The target is an SCP2 domain-containing protein from Thermocrinis, and its sequence, possibly a single domain of the protein, is: MLKATSEDIKIELRALAHKLEEGHREKLTKISPPILVAIELPHSFEKVLFLVGEGKIKEVHQEDISDSKIYLGYREFKRLLEKPQRILQYIASGRVRIKGDLRRVLSSLEVLSE

The starting binder is a nanobody of 126 residues: QVQLVESGGGLVQAGDSLRLSCAASGRTISNAIMGWFRQALGKEREFVAVIDTSFGSTYYTDSVKGRFTISRDNAKNTVYLQMNSLKPEDTAVYYCARMESTENVKLDNAADYDYWGQGTQVTVSS

Numbering runs sequentially along each chain, with no antibody scheme. Every structure and binding effect here is a computed estimate that has not been checked by experiment.

The site is mostly helical. The target's Leu88, Ile91, Ala92, Leu102 and Leu106 offer a hydrophobic surface, with Pro84, Gln85 and Glu110 nearby, and a loop carrying Gly100 and Asp101 leads into Leu102 and Arg103. The nanobody's CDR2 meets the helices, its CDR3 follows the loop, and Asn31 in CDR1 rests against the target's Arg103. Each variant is made from the current lead and compared with it, beginning with this starting design.

The first variant, S54N, is predicted to leave binding about the same. Ser54 in CDR2 hydrogen-bonds to the target's Glu110, whereas the longer asparagine only leans against it. The binder's Ser57 also loses its hydrogen bonds to the target backbone, apparently at little net cost. The lead stays as it is.

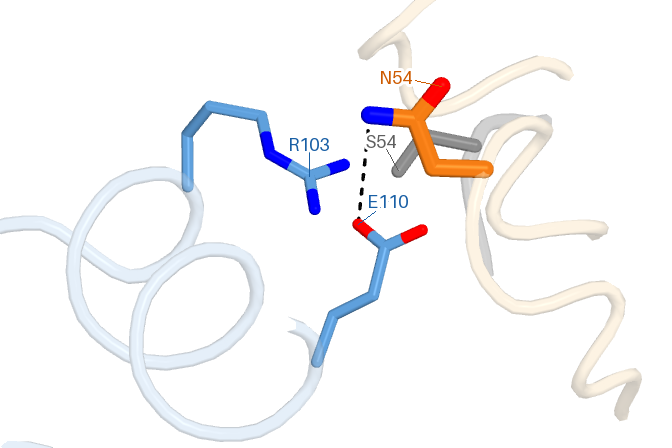
S54N is shown beside the target's Arg103 and Glu110, with the old side chain in gray, the new one in orange and target residues in blue. Each close-up shows one of several predicted models, with close polar atoms joined by dashes; the text goes by what most predictions agree on, which may be fewer bonds.

T102L+L107M, both in CDR3, is predicted to impair binding. The binder's Thr102 hydrogen-bonds to the target's Asp101 and to the backbone at Leu102 and Arg103. Leucine has no hydroxyl and keeps only a nonpolar contact with the target's Leu102. Methionine at 107 still meets the target's Leu88 and Ile91 and adds Ala92, while the binder's Ser57 again loses its backbone bonds. The missing threonine network is the likelier cause, though neither substitution is tried alone.

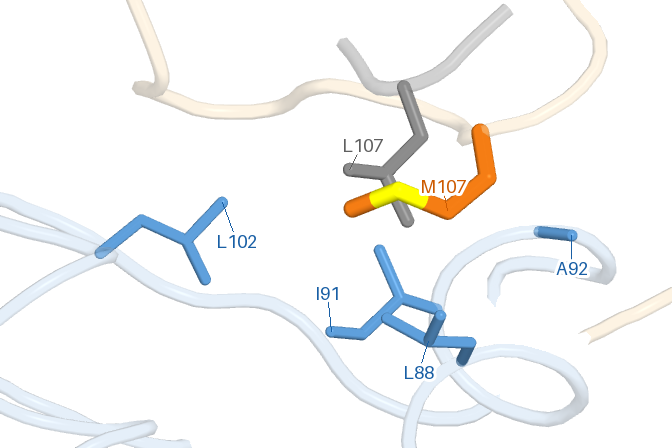
L107M sits among the target's Leu88, Ile91, Ala92 and Leu102.

With S54N+L107W, binding is predicted to be severely impaired. No reliable complex emerges, so there are no new contacts to read. Since S54N alone is neutral, suspicion falls on the tryptophan, which may be too bulky for the place Leu107 occupies against the target's Leu88 and Ile91.

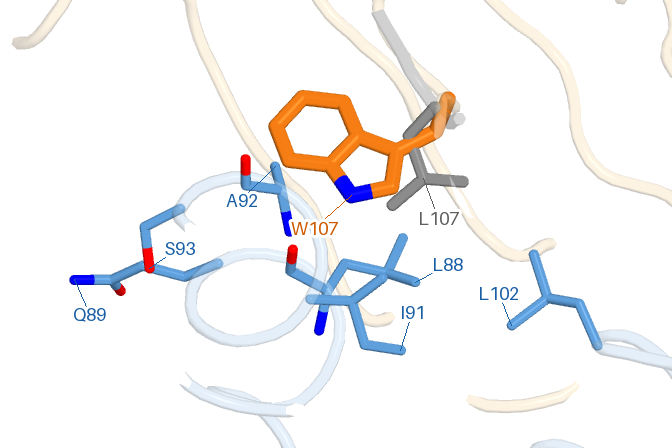
L107W is laid onto the lead's pose, near the target's Leu88, Ile91, Ala92 and Leu102.

V50A+Y59R is also predicted to impair binding heavily. In the lead, Val50 of CDR2 just grazes the target's Leu88, and Tyr59 covers Leu88, Gln89 and Ala92. The variant has no trustworthy placement on the target. Putting a charge over this largely nonpolar patch could be costly, but so could shrinking the valine beside it.

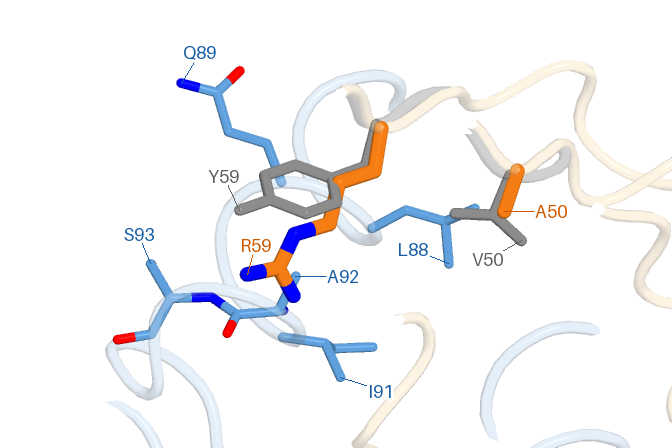
Y59R and V50A are overlaid on the lead's pose by the target's Leu88, Gln89 and Ala92.

For N31E+L107W, the prediction is a large impairment of binding. Glutamate in place of the binder's Asn31 might seem a natural partner for the target's Arg103, but the model finds no convincing arrangement in which to check that. Trp107 has now fared badly with different companions, which strengthens the case against it and leaves Glu31 unresolved.

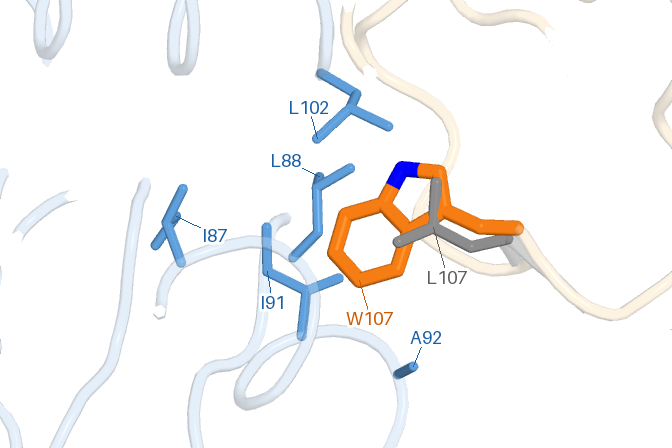
L107W is superimposed on the lead's pose, with the target's Leu88, Ile91 and Leu102 around it.

Y59Q+E103P is predicted to impair binding sharply. The way it docks is uncertain, so we can only reason from the lead. Glutamine removes the aromatic ring that covers the target's Leu88 and Ala92. Proline restricts the CDR3 backbone between Thr102 and Asn104, both of which hydrogen-bond to the target's main chain. Either could be responsible.

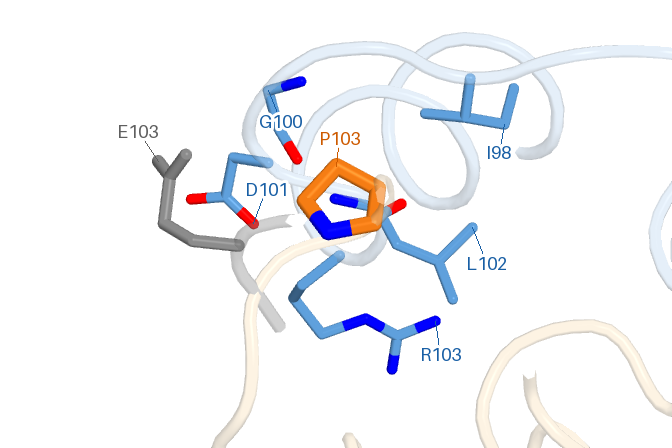
E103P is placed on the lead's pose beside the target's Gly100, Asp101 and Leu102.

Y59W makes little difference to predicted binding. Tryptophan keeps the contacts with the target's Gln89 and Ala92 and gives up the one with Leu88. Set beside the arginine and glutamine variants, this suggests that an aromatic face suits position 59, with nothing gained from a larger one. The lead keeps its tyrosine.

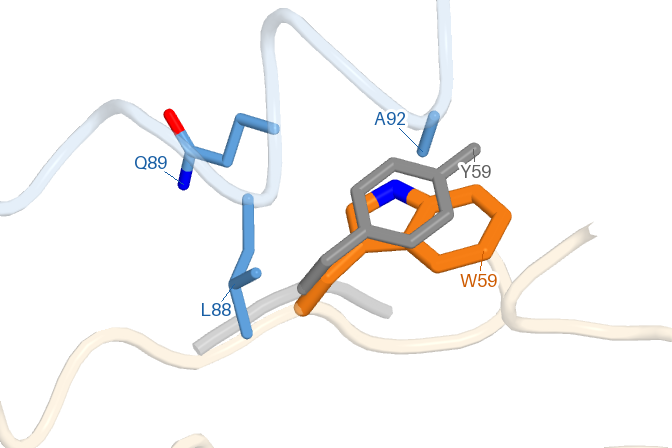
Y59W is seen with the target's Leu88, Gln89 and Ala92.

I33L+E103Y is predicted to improve binding. Ile33 in CDR1 hardly reaches the target's Leu106, while leucine, branched farther from the backbone, settles against both Leu102 and Leu106. In CDR3, Glu103 lies close to the like charge of the target's Asp101, and tyrosine replaces it with a neutral ring against Gly100 and Asp101. Better hydrophobic fit and relief of repulsion may both contribute. The gain comes even though the binder's Asp52 loses contact with the target's Leu106 and Ser57 loses its backbone bonds. This variant becomes the current lead.

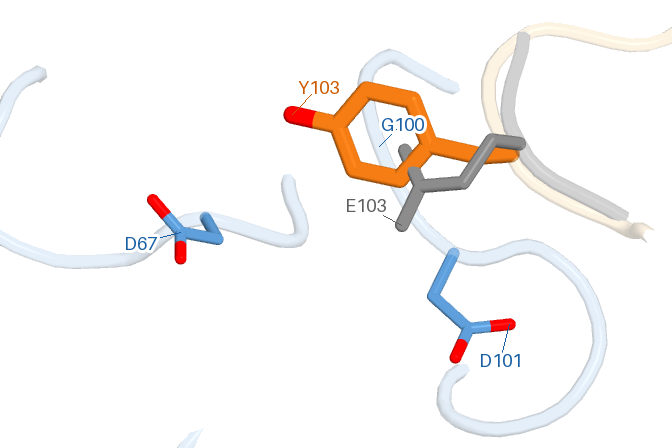
E103Y is shown next to the target's Asp67, Gly100 and Asp101.

Predicted binding improves again with F55L+D108G. Phe55 in CDR2 lies against the target's Pro84, Glu110 and Ser113, and the smaller leucine shifts to Leu109 and Glu110. The binder's Asp52 and Ser57 recover the contacts they just lost, while Ser54 gives up its hydrogen bond to Glu110. Perhaps leucine lets CDR2 seat more comfortably. Position 108 in CDR3 makes no lasting contact as either residue, so any effect of the glycine is presumably indirect, through charge or loop flexibility. Both substitutions are carried forward.

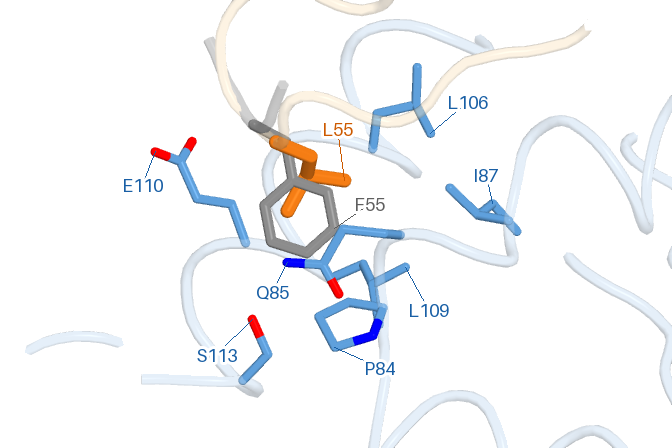
F55L is drawn among the target's Pro84, Leu109, Glu110 and Ser113.

L55K+S57T is predicted to impair binding greatly, and it yields no dependable model of the complex. Lysine could in principle pair with the target's Glu110, but it also puts a charge where leucine meets Leu109. Threonine keeps the hydroxyl of Ser57 yet adds a methyl group close to the target backbone at Gln85 and Leu88. We cannot separate these possibilities.

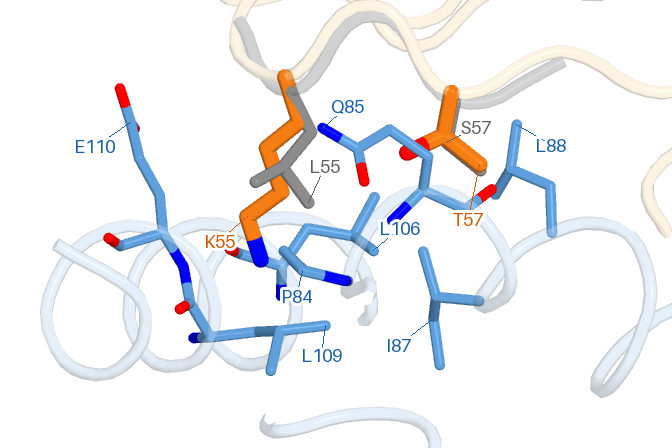
L55K and S57T are set onto the lead's pose near the target's Gln85, Leu88, Leu109 and Glu110.

A large impairment of binding is predicted for I51K+V105T. Val105 in CDR3 rests against the target's Leu102, and threonine, similar in shape but polar, almost loses that contact. Position 51 in CDR2 only brushes the target's Leu88 before and after. It usually faces into a nanobody's core, so lysine may disturb the loop's support. A new hydrogen bond from the backbone of the binder's Glu100 to the target's Arg103 does not compensate.

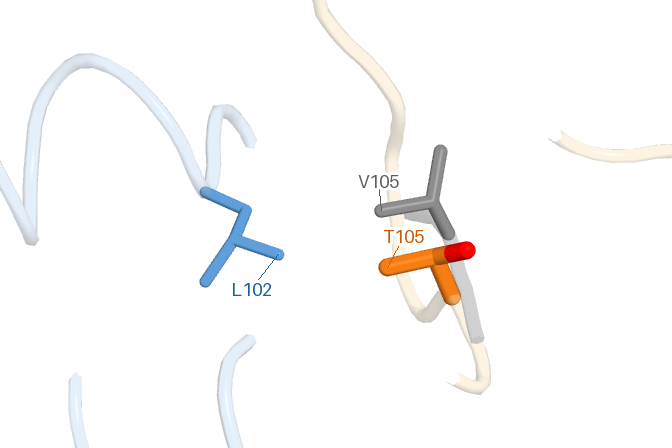
V105T is shown facing the target's Leu102.

S57M+T58W, in CDR2, is likewise predicted to impair binding strongly. Methionine touches the target's Gln85, Ile87 and Leu88 but cannot make the serine's hydrogen bonds, and tryptophan remains at the fringe, as Thr58 does. The binder's Ser54 regains its bond to the target's Glu110, but Leu33 loses a contact it has with Leu88 in the lead. An earlier variant improves without the Ser57 bonds, so added bulk may be the greater problem.

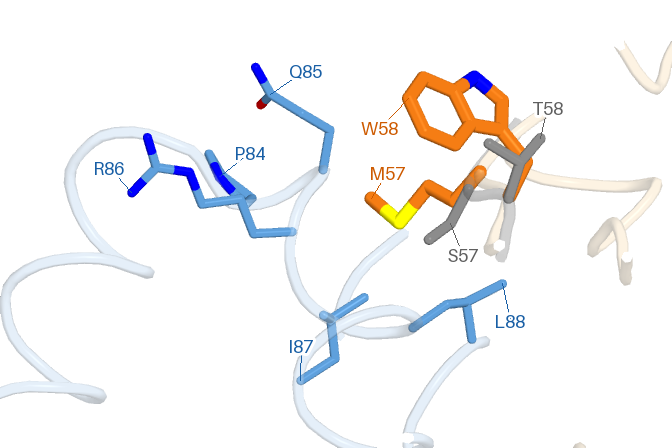
S57M and T58W appear alongside the target's Pro84, Gln85, Ile87 and Leu88.

S54N, tried now on the current lead, is predicted to improve binding. In this background Ser54 has only glancing contact with the target's Arg103 and Glu110. Asparagine reaches Glu110, lies against it and forms a hydrogen bond, while the binder's Leu55 trades the target's Leu109 for Pro84. Context probably explains the difference from the first variant: there asparagine displaces an existing bond, and here it supplies a missing one. This becomes the current lead.

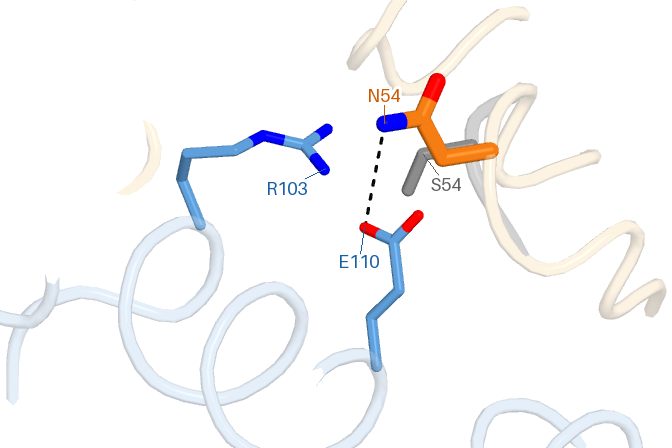
S54N is viewed with the target's Arg103 and Glu110.

With L55W+G56L, we see a steep predicted impairment of binding. Leu55 contacts the target's Pro84, Leu106 and Glu110, but tryptophan finds no stable contact. Leucine at 56 instead meets the target's Pro84, Gln85 and Glu110. The binder's Asn31, Leu33 and Asp52 lose their respective contacts with Arg103, Leu88 and Leu106, although its Glu100 backbone gains a bond to Arg103. Extra bulk, or the loss of a flexible glycine, seems to rearrange CDR2 and unsettle its neighbors.

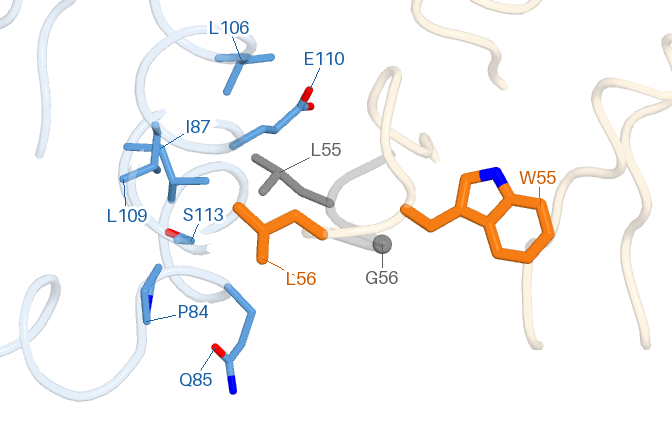
L55W and G56L are shown near the target's Pro84, Gln85, Leu106 and Glu110.

L33I+S57D is predicted to impair binding severely, with no credible docked structure. Returning to isoleucine removes a leucine that spans the target's Leu88, Leu102 and Leu106. Earlier designs do dock with Ile33, however, so aspartate is the stronger suspect. It would hold a negative charge against the target backbone and the hydrophobic Leu88.

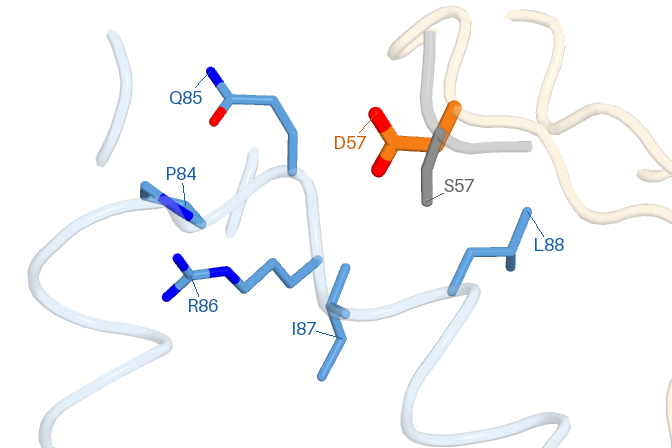
S57D is laid over the lead's pose beside the target's Gln85, Ile87 and Leu88.

The prediction for S57Y+L107W is a major impairment of binding. Tyrosine spreads over the target's Pro84, Gln85, Ile87 and Leu88, without the serine's hydrogen bonds. Tryptophan keeps the target's Leu88 and Ile91, adds Ala92 and Leu102, and bonds to the Leu88 backbone. Yet the binder's Leu33, Asp52 and Leu55 all lose contacts. The large rings may make their own contacts by holding the rest of the surface away.

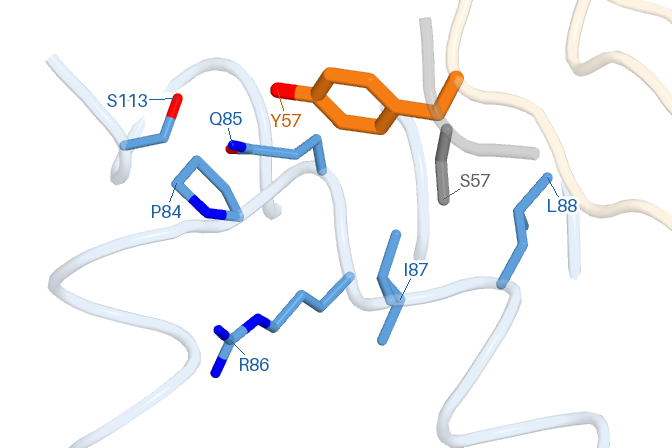
S57Y is pictured against the target's Pro84, Gln85, Ile87 and Leu88.

T58L leaves predicted binding essentially unchanged. Threonine and leucine at this CDR2 position both merely skim the target's Gln85, Leu88 and Gln89, so the added hydrophobic surface probably has little to bury against. The lead keeps Thr58.

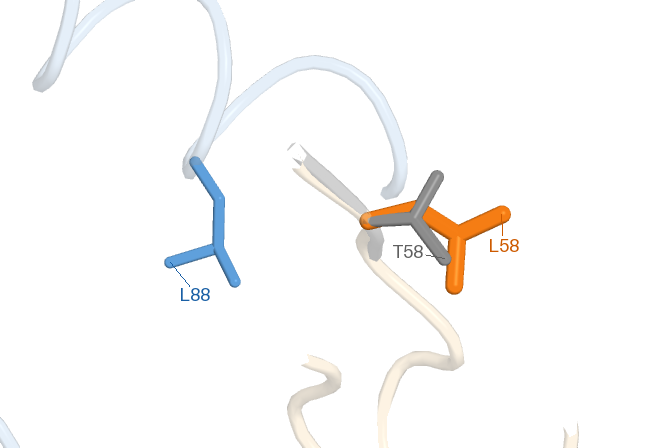
T58L is shown near the target's Leu88.

The best design overall carries I33L+S54N+F55L+E103Y+D108G and is predicted to bind far better than the start. Its sequence is: QVQLVESGGGLVQAGDSLRLSCAASGRTISNALMGWFRQALGKEREFVAVIDTNLGSTYYTDSVKGRFTISRDNAKNTVYLQMNSLKPEDTAVYYCARMESTYNVKLGNAADYDYWGQGTQVTVSS

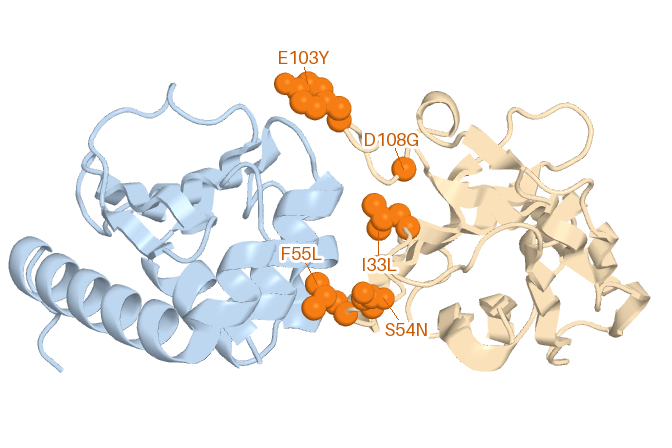
The whole final complex shows the target in pale blue and the binder in pale orange, with side chains that differ from the start as orange spheres.

So what does this target want? In the confidently modeled final interface, the binder's Leu33, Val105 and Leu107 cover the target's Leu88, Ile91, Leu102 and Leu106, and Leu55 meets Pro84, Leu106 and Glu110. The predictions favor medium-sized aliphatic side chains at these positions, with an aromatic residue at 59 over the target's Leu88 and Ala92.

Around that center, they favor well-placed polar groups. The binder's Thr102 and Asn104 hydrogen-bond along the target from Gly100 to Arg103, with a neutral Tyr103 beside the target's Asp101. The target's Arg103 also hydrogen-bonds with the binder's Asn31 and forms a salt bridge with Asp52. A small serine at 57 fits against the target backbone, and asparagine at 54 reaches Glu110 once the other substitutions are in place.

The predictions argue against tryptophan at 107, against anything larger than serine at 57, against crowding 55 and 56, and against polar or charged replacements for the binder's hydrophobic contacts. Most of that evidence comes from paired substitutions, so the individual assignments remain inferences, but together they favor side chains that fit the space available over those that simply touch more of the target.